A tyrosine on a surface loop stands beside a hydrophobic pocket rich in phenylalanines in the FKBP-type PPIase domain of trigger factor from Roseobacter denitrificans. This domain was the target for a 126-residue nanobody.

Target sequence: GDQIVMDFLGKVDGEAFDGGAAEDYPLVLGSNSFIPGFEEQLVGVKAGEEKAVTVTFPENYQAENLAGKEAVFECTVKEVKKPVPA

Starting nanobody: QVQLVESGGGLVQAGDSLRLSCAASGRTDRIATVAWFRQAPGKEREFVAAIDWIRELPYYADSVRGRFTISKDNAKNTVNLRMNSLKSEDTAIYYCAASKRVIFGGDFREEDYDYWGQGTQVTVSS

Modelled complex:
Amino acid sequence: GDQIVMDFLGKVDGEAFDGGAAEDYPLVLGSNSFIPGFEEQLVGVKAGEEKAVTVTFPENYQAENLAGKEAVFECTVKEVKKPVPA
Amino acid sequence: QVQLVESGGGLVQAGDSLRLSCAASGRTDRIATVAWFRQAPGKEREFVAAIDWIRELPYYADSVRGRFTISKDNAKNTVNLRMNSLKSEDTAIYYCAASKRVIFGGDFREEDYDYWGQGTQVTVSS
Repeated sequence: GDQIVMDFLGKVDGEAFDGGAAEDYPLVLGSNSFIPGFEEQLVGVKAGEEKAVTVTFPENYQAENLAGKEAVFECTVKEVKKPVPA
Repeated sequence: QVQLVESGGGLVQAGDSLRLSCAASGRTDRIATVAWFRQAPGKEREFVAAIDWIRELPYYADSVRGRFTISKDNAKNTVNLRMNSLKSEDTAIYYCAASKRVIFGGDFREEDYDYWGQGTQVTVSS
């Protein structure tokens, strides 16, 4: 899928958590790098769009303070790039 | 198809410093997290340190916090582990590992890593 460049800020129960934020983060949609359910909510976004992405961390997630919890990632999309043919 | 090659291991005295390097090649665009694990004789492999590949956020096991520093050299696609104030308890084979997943938080499990290096021996004598 497309590569997006975004800022994001992750919150659990309305509170930002350590390691949940980035600026200018390049994410390839479909890479499965983020929590399940995250990337599909960004399919079709446009540059300049702000999107709240809601996911639930897996119950067996390695960070116990996040495992099984719902998080909202406040995303600001800066760029959208089409896949480069091989 | 990520290859990881560790270097920099060796024999040192307690109190010395040593720098390990992990060179990544191949599809490095698929790397999200790089970590060092270690295995001492007769023990299970344990987490040492990790770094987020893009954000460059470091994470450390309690046993090494304040003594070890993990960093990334973007020009060379390498991750370095600077180990200061080495103790005999640090003697182990050190493995570089890489994951396709972004890690939020600090509990690092070896089952979450997709690619592994061959390991480099660090021996700390008293």

All structures and changes in binding described here were computed, not measured. Residues are numbered sequentially along each chain, without an antibody numbering scheme.

Initially, the binder's CDR3 placed Phe104 among target Phe8, Phe17, Gly20, Phe34, Ile35, Phe57 and Phe73, with its backbone hydrogen-bonded to that tyrosine, Tyr61. From CDR2, Ile54 and Arg55 lay against target Tyr25.

## Variant 1

Relative to the start, Arg30Ser/Arg101His/Val102Leu/Ile103Phe kept predicted affinity at baseline. In CDR3, His101 gained a hydrogen bond to the backbone of target Asn32, while Leu102 reached target Tyr25 and retained the backbone bond to Ser33. Binder Phe103 met target Gln62 as isoleucine had, and position 30 made no steady contact. The added contacts brought no net benefit, and the mutations were dropped.

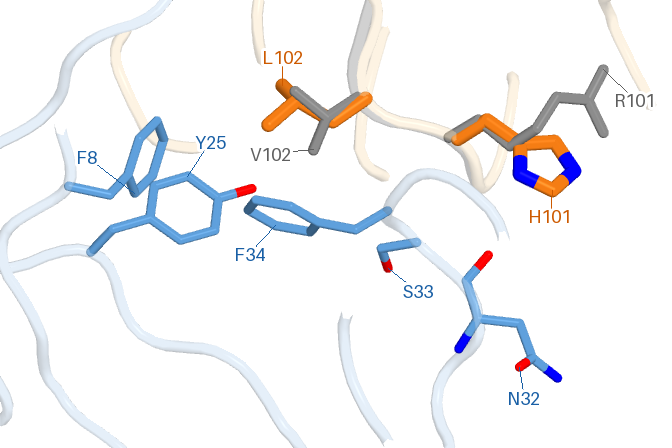
Val102Leu and Arg101His, with old side chains gray, new ones orange, and target residues including Tyr25, Asn32 and Ser33 blue. Dashes in these pictures mark polar contacts in a single prediction; the text goes by what most predictions agree on, which may be fewer bonds.

## Variant 2

The model indicated that Phe104Leu left the interface about as strong. Leucine kept the backbone bond to target Tyr61 and still touched Phe8, Phe34, Phe57 and Phe73, although it lost Phe17, Gly20 and Ile35. A smaller hydrophobic side chain apparently sufficed, but was not adopted.

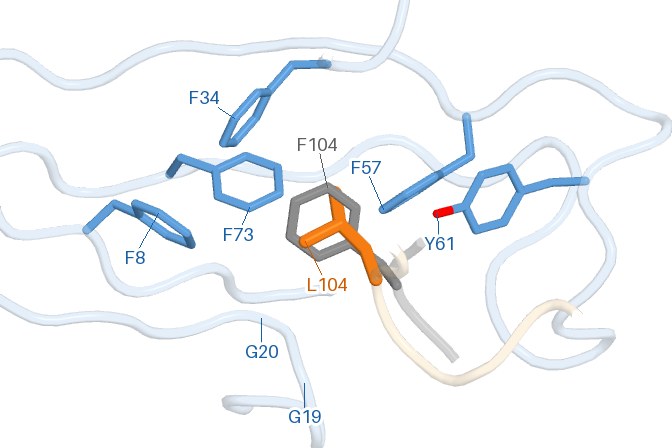
Phe104Leu among target Phe8, Phe34, Phe57, Tyr61 and Phe73.

## Variant 3

Checked in silico, Arg55Leu/Val102Gly/Gly106Gln looked like a downgrade. Binder Arg55 had hydrogen-bonded to the backbone of target Gly19 and Ala21, which leucine's side chain cannot do. Binder Val102 had rested on target Ser33 and Phe34, while Gly106 only grazed Ala63. The variant could not be placed reliably, and no single mutation could be blamed.

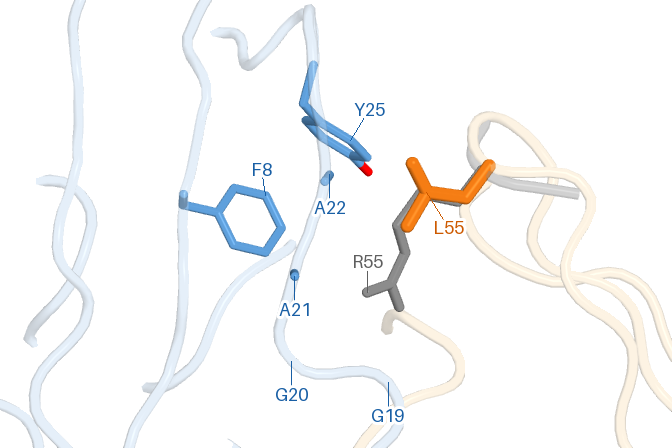
Arg55Leu, overlaid on the earlier pose, near target Gly19, Ala21 and Tyr25.

## Variant 4

Against the starting design, Asp107Ser left predicted affinity essentially unchanged. This CDR3 aspartate had touched target Gln62 and Ala63, close to the like charge of Glu64. Serine removed the charge but retained only the Gln62 contact, so a small gain and loss may have cancelled.

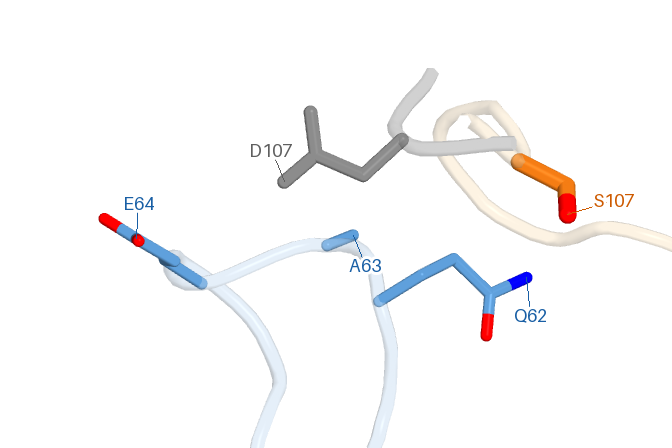
Asp107Ser beside target Gln62, Ala63 and Glu64.

## Variant 5

In the model, Asp107His neither strengthened nor weakened the interface. Histidine also removed the negative charge, but only brushed target Tyr61 and Gln62. Repulsion from Glu64 therefore seemed a minor burden, and neither replacement was kept.

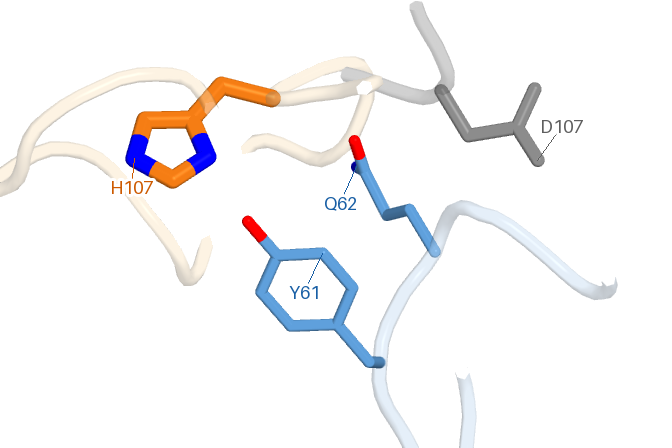
Asp107His near target Tyr61 and Gln62, with the old binder overlaid on the new pose.

## Variant 6

By computation, Arg55Asn was a severe downgrade, with no dependable binding geometry. Arginine had lain along target Ala22 and Tyr25 while hydrogen-bonding to the backbone of Gly19 and Ala21. Asparagine can also donate hydrogen bonds, but it is uncharged and probably too short to do both jobs.

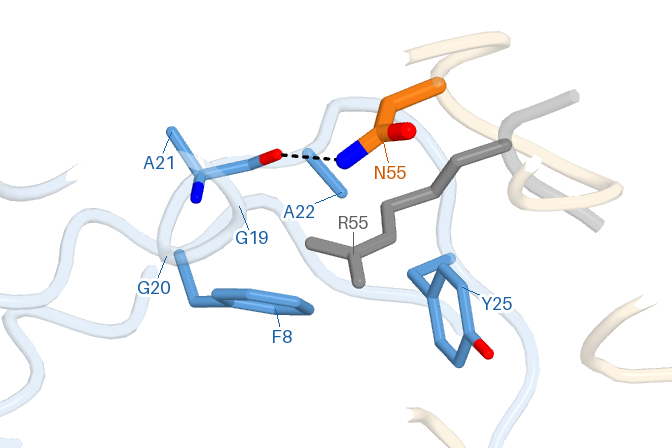
Arg55Asn beside target Gly19, Ala21, Ala22 and Tyr25.

## Variant 7

With the start still the baseline, Gly105Arg lowered predicted affinity. This CDR3 glycine had only skimmed target Ala63, and the variant's placement was uncertain. A bulky side chain may have crowded the pocket rim, or the loop may have needed glycine's conformational freedom.

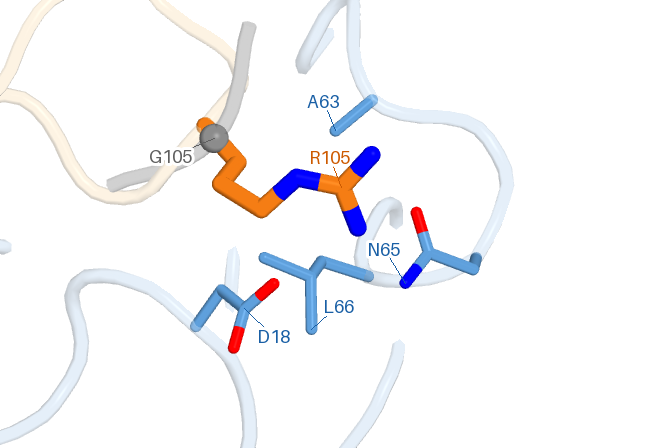
Gly105Arg near target Asp18, Ala63, Asn65 and Leu66.

## Variant 8

Modelling suggested that Leu57Ser/Ile103Val/Phe104His/Asp107Ser greatly weakened the interface, and no clear pose emerged. Binder Leu57 had scarcely reached target Gly19, Ile103 had touched Gln62, and Asp107Ser alone had been neutral. The more polar histidine in the hydrophobic pocket was a plausible cause, though it was not tested separately.

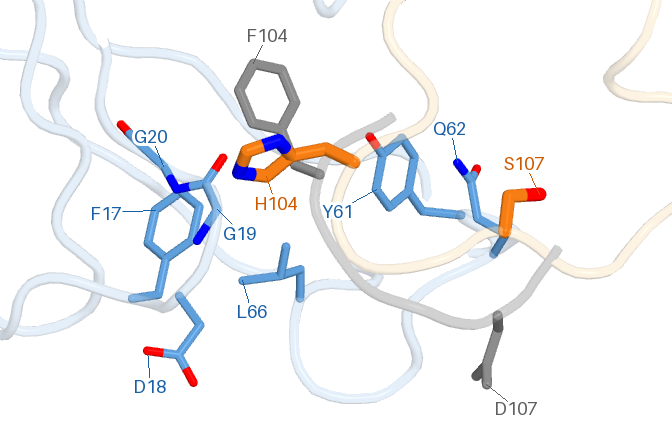
Phe104His and Asp107Ser, overlaid on the earlier pose, near target Phe17, Tyr61 and Gln62.

## Variant 9

In silico, Arg55Tyr/Ile103Asn/Phe104Leu/Asp107Ser looked like a major downgrade, and its contacts could not be assigned. The last two mutations had each been tolerated alone. Suspicion thus fell on losing the binder's Arg55 hydrogen bonds or its Ile103 contact with target Gln62, although individually neutral mutations need not be neutral together.

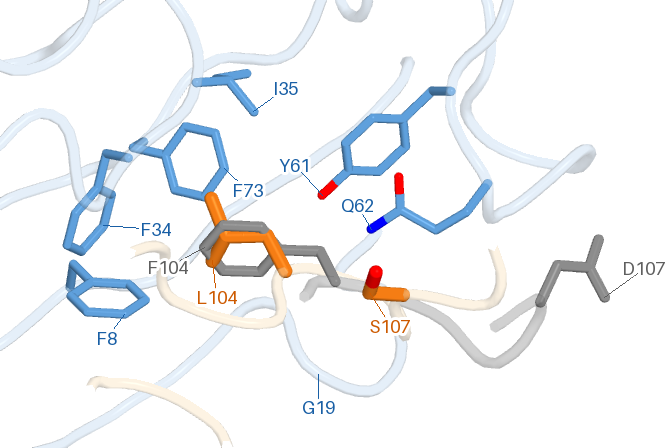
Phe104Leu and Asp107Ser with target Phe8, Phe34, Tyr61 and Gln62.

## Variant 10

Compared with the start, Phe104Asp sharply lowered predicted affinity and left no reliable pose. Aspartate offered the target's phenylalanines little nonpolar surface, and burying its charge would mean shedding water without compensation. That would explain why leucine was tolerated here and aspartate was not.

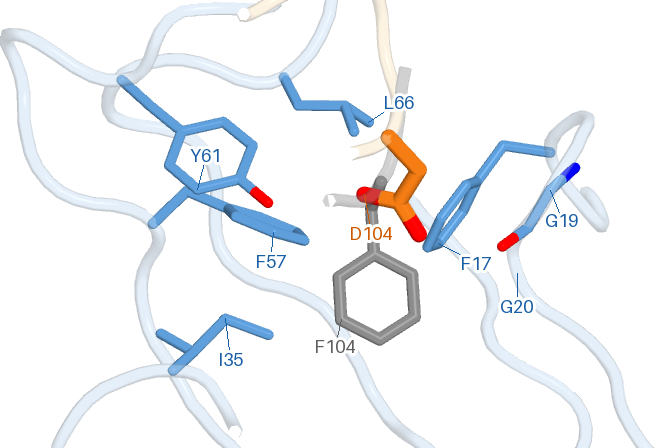
Phe104Asp, overlaid on the earlier pose, among target Phe17, Ile35, Phe57 and Tyr61.

## Variant 11

According to the model, Asp112Asn strengthened the interface, giving a new best design so far. This CDR3 aspartate had grazed target Gln62, and asparagine made no steady contact, so the effect appeared indirect. Binder Gly106 gained a backbone-to-backbone hydrogen bond with target Ala63, the backbone of binder Phe108 bonded to Gln62, and binder Asp107 met Tyr61. Meanwhile Phe104 lost target Phe17 and Gly20. Removing the charge may have let the loop settle differently.

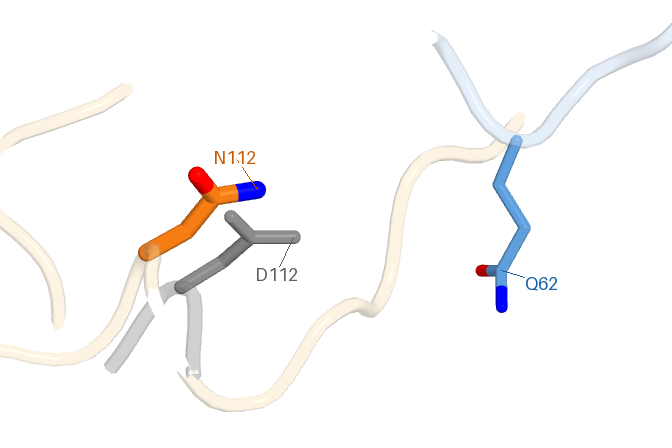
Asp112Asn near target Gln62.

## Variant 12

Added to that design in silico, Ala32Lys/Thr33Asp/Phe104Trp/Asp107Thr looked like an upgrade and was carried forward. Trp104 kept phenylalanine's contacts and backbone bond, and also pressed against target Phe17, Gly19, Gly20 and Tyr61. In CDR1, Lys32 newly reached target Ser33, while Asp33 made no steady contact. Binder Thr107 touched Gln62 and Ala63 instead of Tyr61, and Asn112 gained a hydrogen bond to Gln62.

In exchange, the binder lost backbone bonds from Lys100 to target Ser33 and from Gly106 to Ala63, along with Val102's packing against Ser33. Fuller occupation of the pocket by the larger indole ring was a likely contributor, but no variant isolated it.

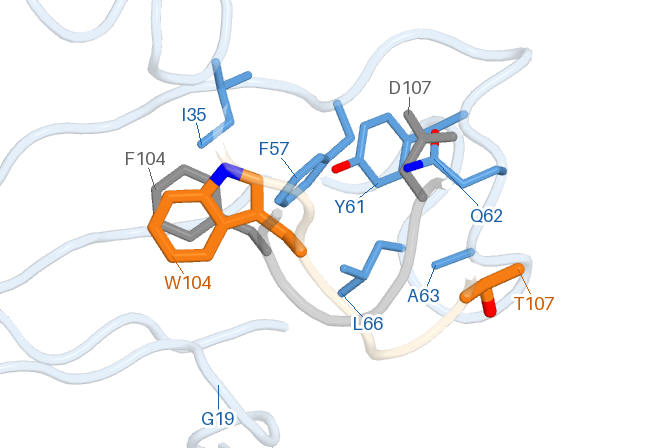
Phe104Trp and Asp107Thr with target Ile35, Phe57, Tyr61, Gln62 and Ala63.

## Variant 13

With this new best design so far as the baseline, Thr28Ile lowered predicted affinity. Neither side chain at this CDR1 position touched the target steadily, so the contacts did not explain the loss.

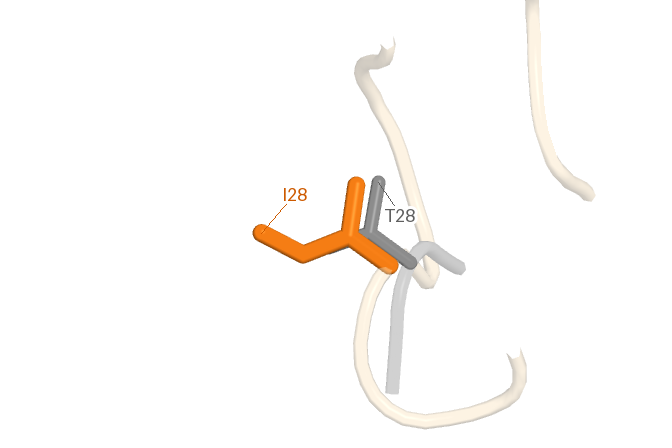
Thr28Ile, with no target residue close enough to draw.

## Variant 14

The model found that Ile54Leu/Arg55Lys/Ile103Ser weakened the interface severely, leaving the pose unresolved. Binder Ile54 had fitted against target Tyr25 and Pro26, whereas Ile103 by now only brushed Tyr61 and Gln62. Lysine preserved the charge at 55 but lacked arginine's flat, multiply hydrogen-bonding guanidinium group, and leucine moved the branch point at 54. Either seemingly conservative mutation may have spoiled the fit.

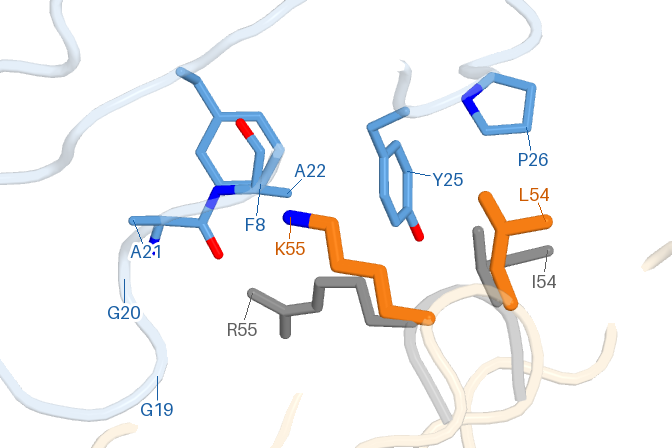
Arg55Lys and Ile54Leu, overlaid on the earlier pose, near target Gly19, Ala21, Tyr25 and Pro26.

## Variant 15

Evaluated computationally, Lys32Arg/Arg55Gly/Asn112Thr was a large step down, without a trustworthy pose. Glycine removed the whole side chain that had bonded to target Gly19 and Ala21, a likely cause given Arg55Asn. The other mutations also put contacts with target Ser33 and Gln62 at risk.

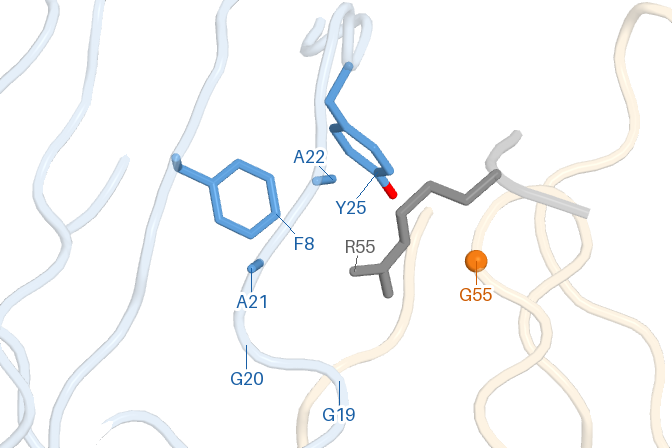
Arg55Gly beside target Gly19, Ala21, Ala22 and Tyr25.

## Variant 16

Against the best design so far, Ile54Arg/Arg55Ile/Gly105Asp/Asn112Asp greatly reduced predicted affinity. It replaced both CDR2 residues lying on target Tyr25, introduced an acid where glycine had skimmed target Asp18, and reversed the favorable mutation at 112. With no settled pose, these possible costs could not be separated.

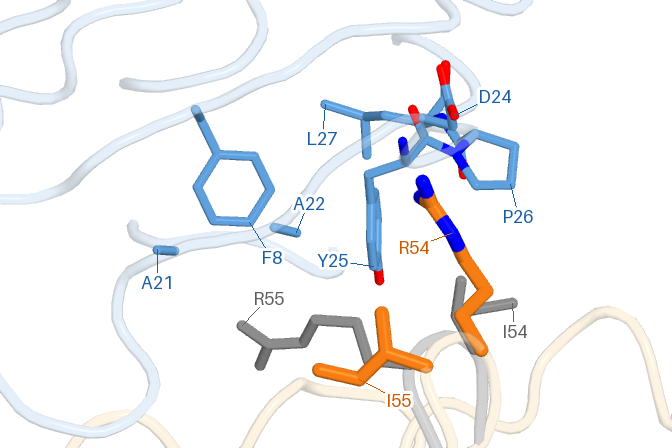
Arg55Ile and Ile54Arg, overlaid on the earlier pose, near target Ala22, Asp24, Tyr25 and Pro26.

## Variant 17

Ile54Arg/Trp104Phe/Gly105Asp left the modelled interface far weaker. The binder could not be positioned with confidence even though Arg55 remained. Phenylalanine had served at 104 before, which suggested that the new charges contributed: one replaced a nonpolar contact with target Tyr25 and Pro26, and the other might have repelled target Asp18.

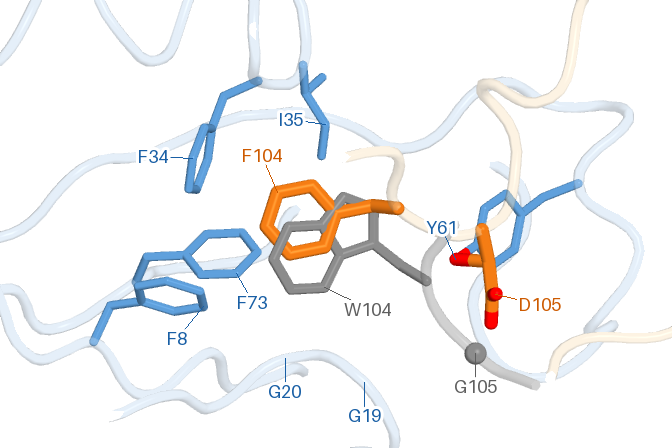
Trp104Phe and Gly105Asp with target Phe8, Phe34, Tyr61 and Phe73.

## Variant 18

Checked in silico, Thr28Ile/Arg30Glu/Tyr113Phe looked like an upgrade and became the best design so far. None of these CDR1 and CDR3 positions contacted the target steadily before or after, so the contacts left the gain unexplained. Thr28Ile alone had been unfavorable, suggesting that its companions outweighed or altered its effect.

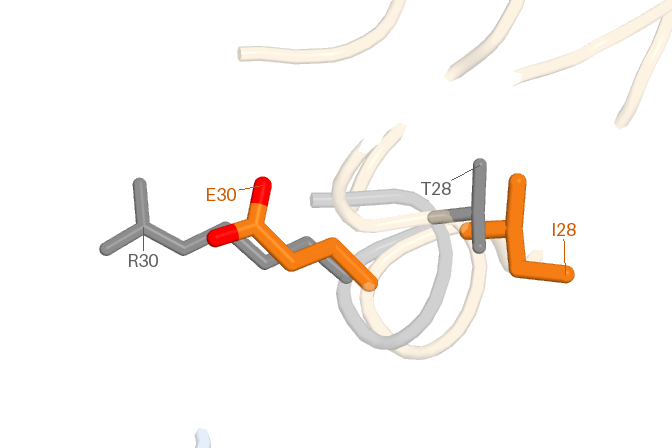
Thr28Ile and Arg30Glu, with no target residue near enough to show.

## Variant 19

From that baseline, Arg101Asn/Val102Trp/Ile103His/Arg109Thr lowered predicted affinity steeply, and no convincing pose was found. Binder Arg101 had by then hydrogen-bonded to the backbone of target Asn32, and Val102 had paired its backbone with Ser33 while touching Phe34. Binder Arg109 had leaned on Gln62, which Ile103 only grazed. Shortening both arginines may have cost contacts, and tryptophan may have been too bulky where leucine had fitted.

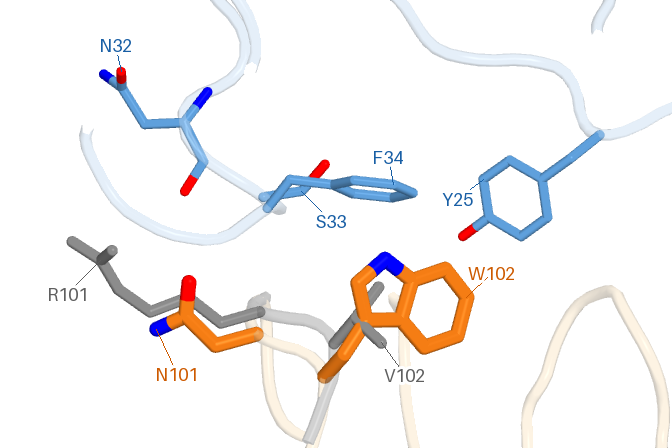
Val102Trp and Arg101Asn, overlaid on the earlier pose, near target Tyr25, Asn32, Ser33 and Phe34.

## The resulting design

Variant 18 was the best overall, carrying Thr28Ile/Arg30Glu/Ala32Lys/Thr33Asp/Phe104Trp/Asp107Thr/Asp112Asn/Tyr113Phe. It was predicted to bind far better than the start, with moderate confidence in the modelled interface.

Final nanobody: QVQLVESGGGLVQAGDSLRLSCAASGRIDEIKDVAWFRQAPGKEREFVAAIDWIRELPYYADSVRGRFTISKDNAKNTVNLRMNSLKSEDTAIYYCAASKRVIWGGTFREENFDYWGQGTQVTVSS

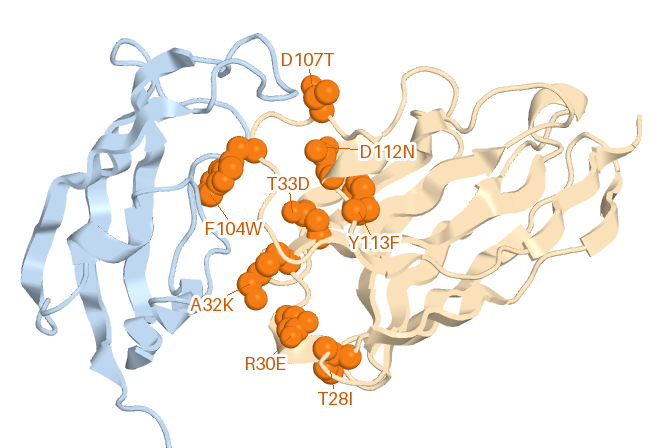
The final complex, with the target pale blue, the binder pale orange, and side chains that differ from the start as orange spheres.

The predictions favored a binder with two anchors. One was a hydrophobic side chain at 104, seated in the target's aromatic pocket with its backbone bonded to Tyr61. Leucine and phenylalanine performed alike, while tryptophan reached more of the pocket and belonged to the best design. The other was Arg55, bonding to the backbone of target Gly19 and Ala21, with its neighbor Ile54 against Tyr25 and Pro26. Every variant lacking that arginine fared worse, although only asparagine was tested alone.

Around these anchors, the predictions favored a modest aliphatic residue at binder position 102, paired by its backbone with target Ser33, glycine at 105, and asparagine over aspartate at 112. Position 107 accepted several polar side chains. The mutations to avoid were those that replaced Arg55, put a charged or polar group into the pocket, or added bulk and charge at 105.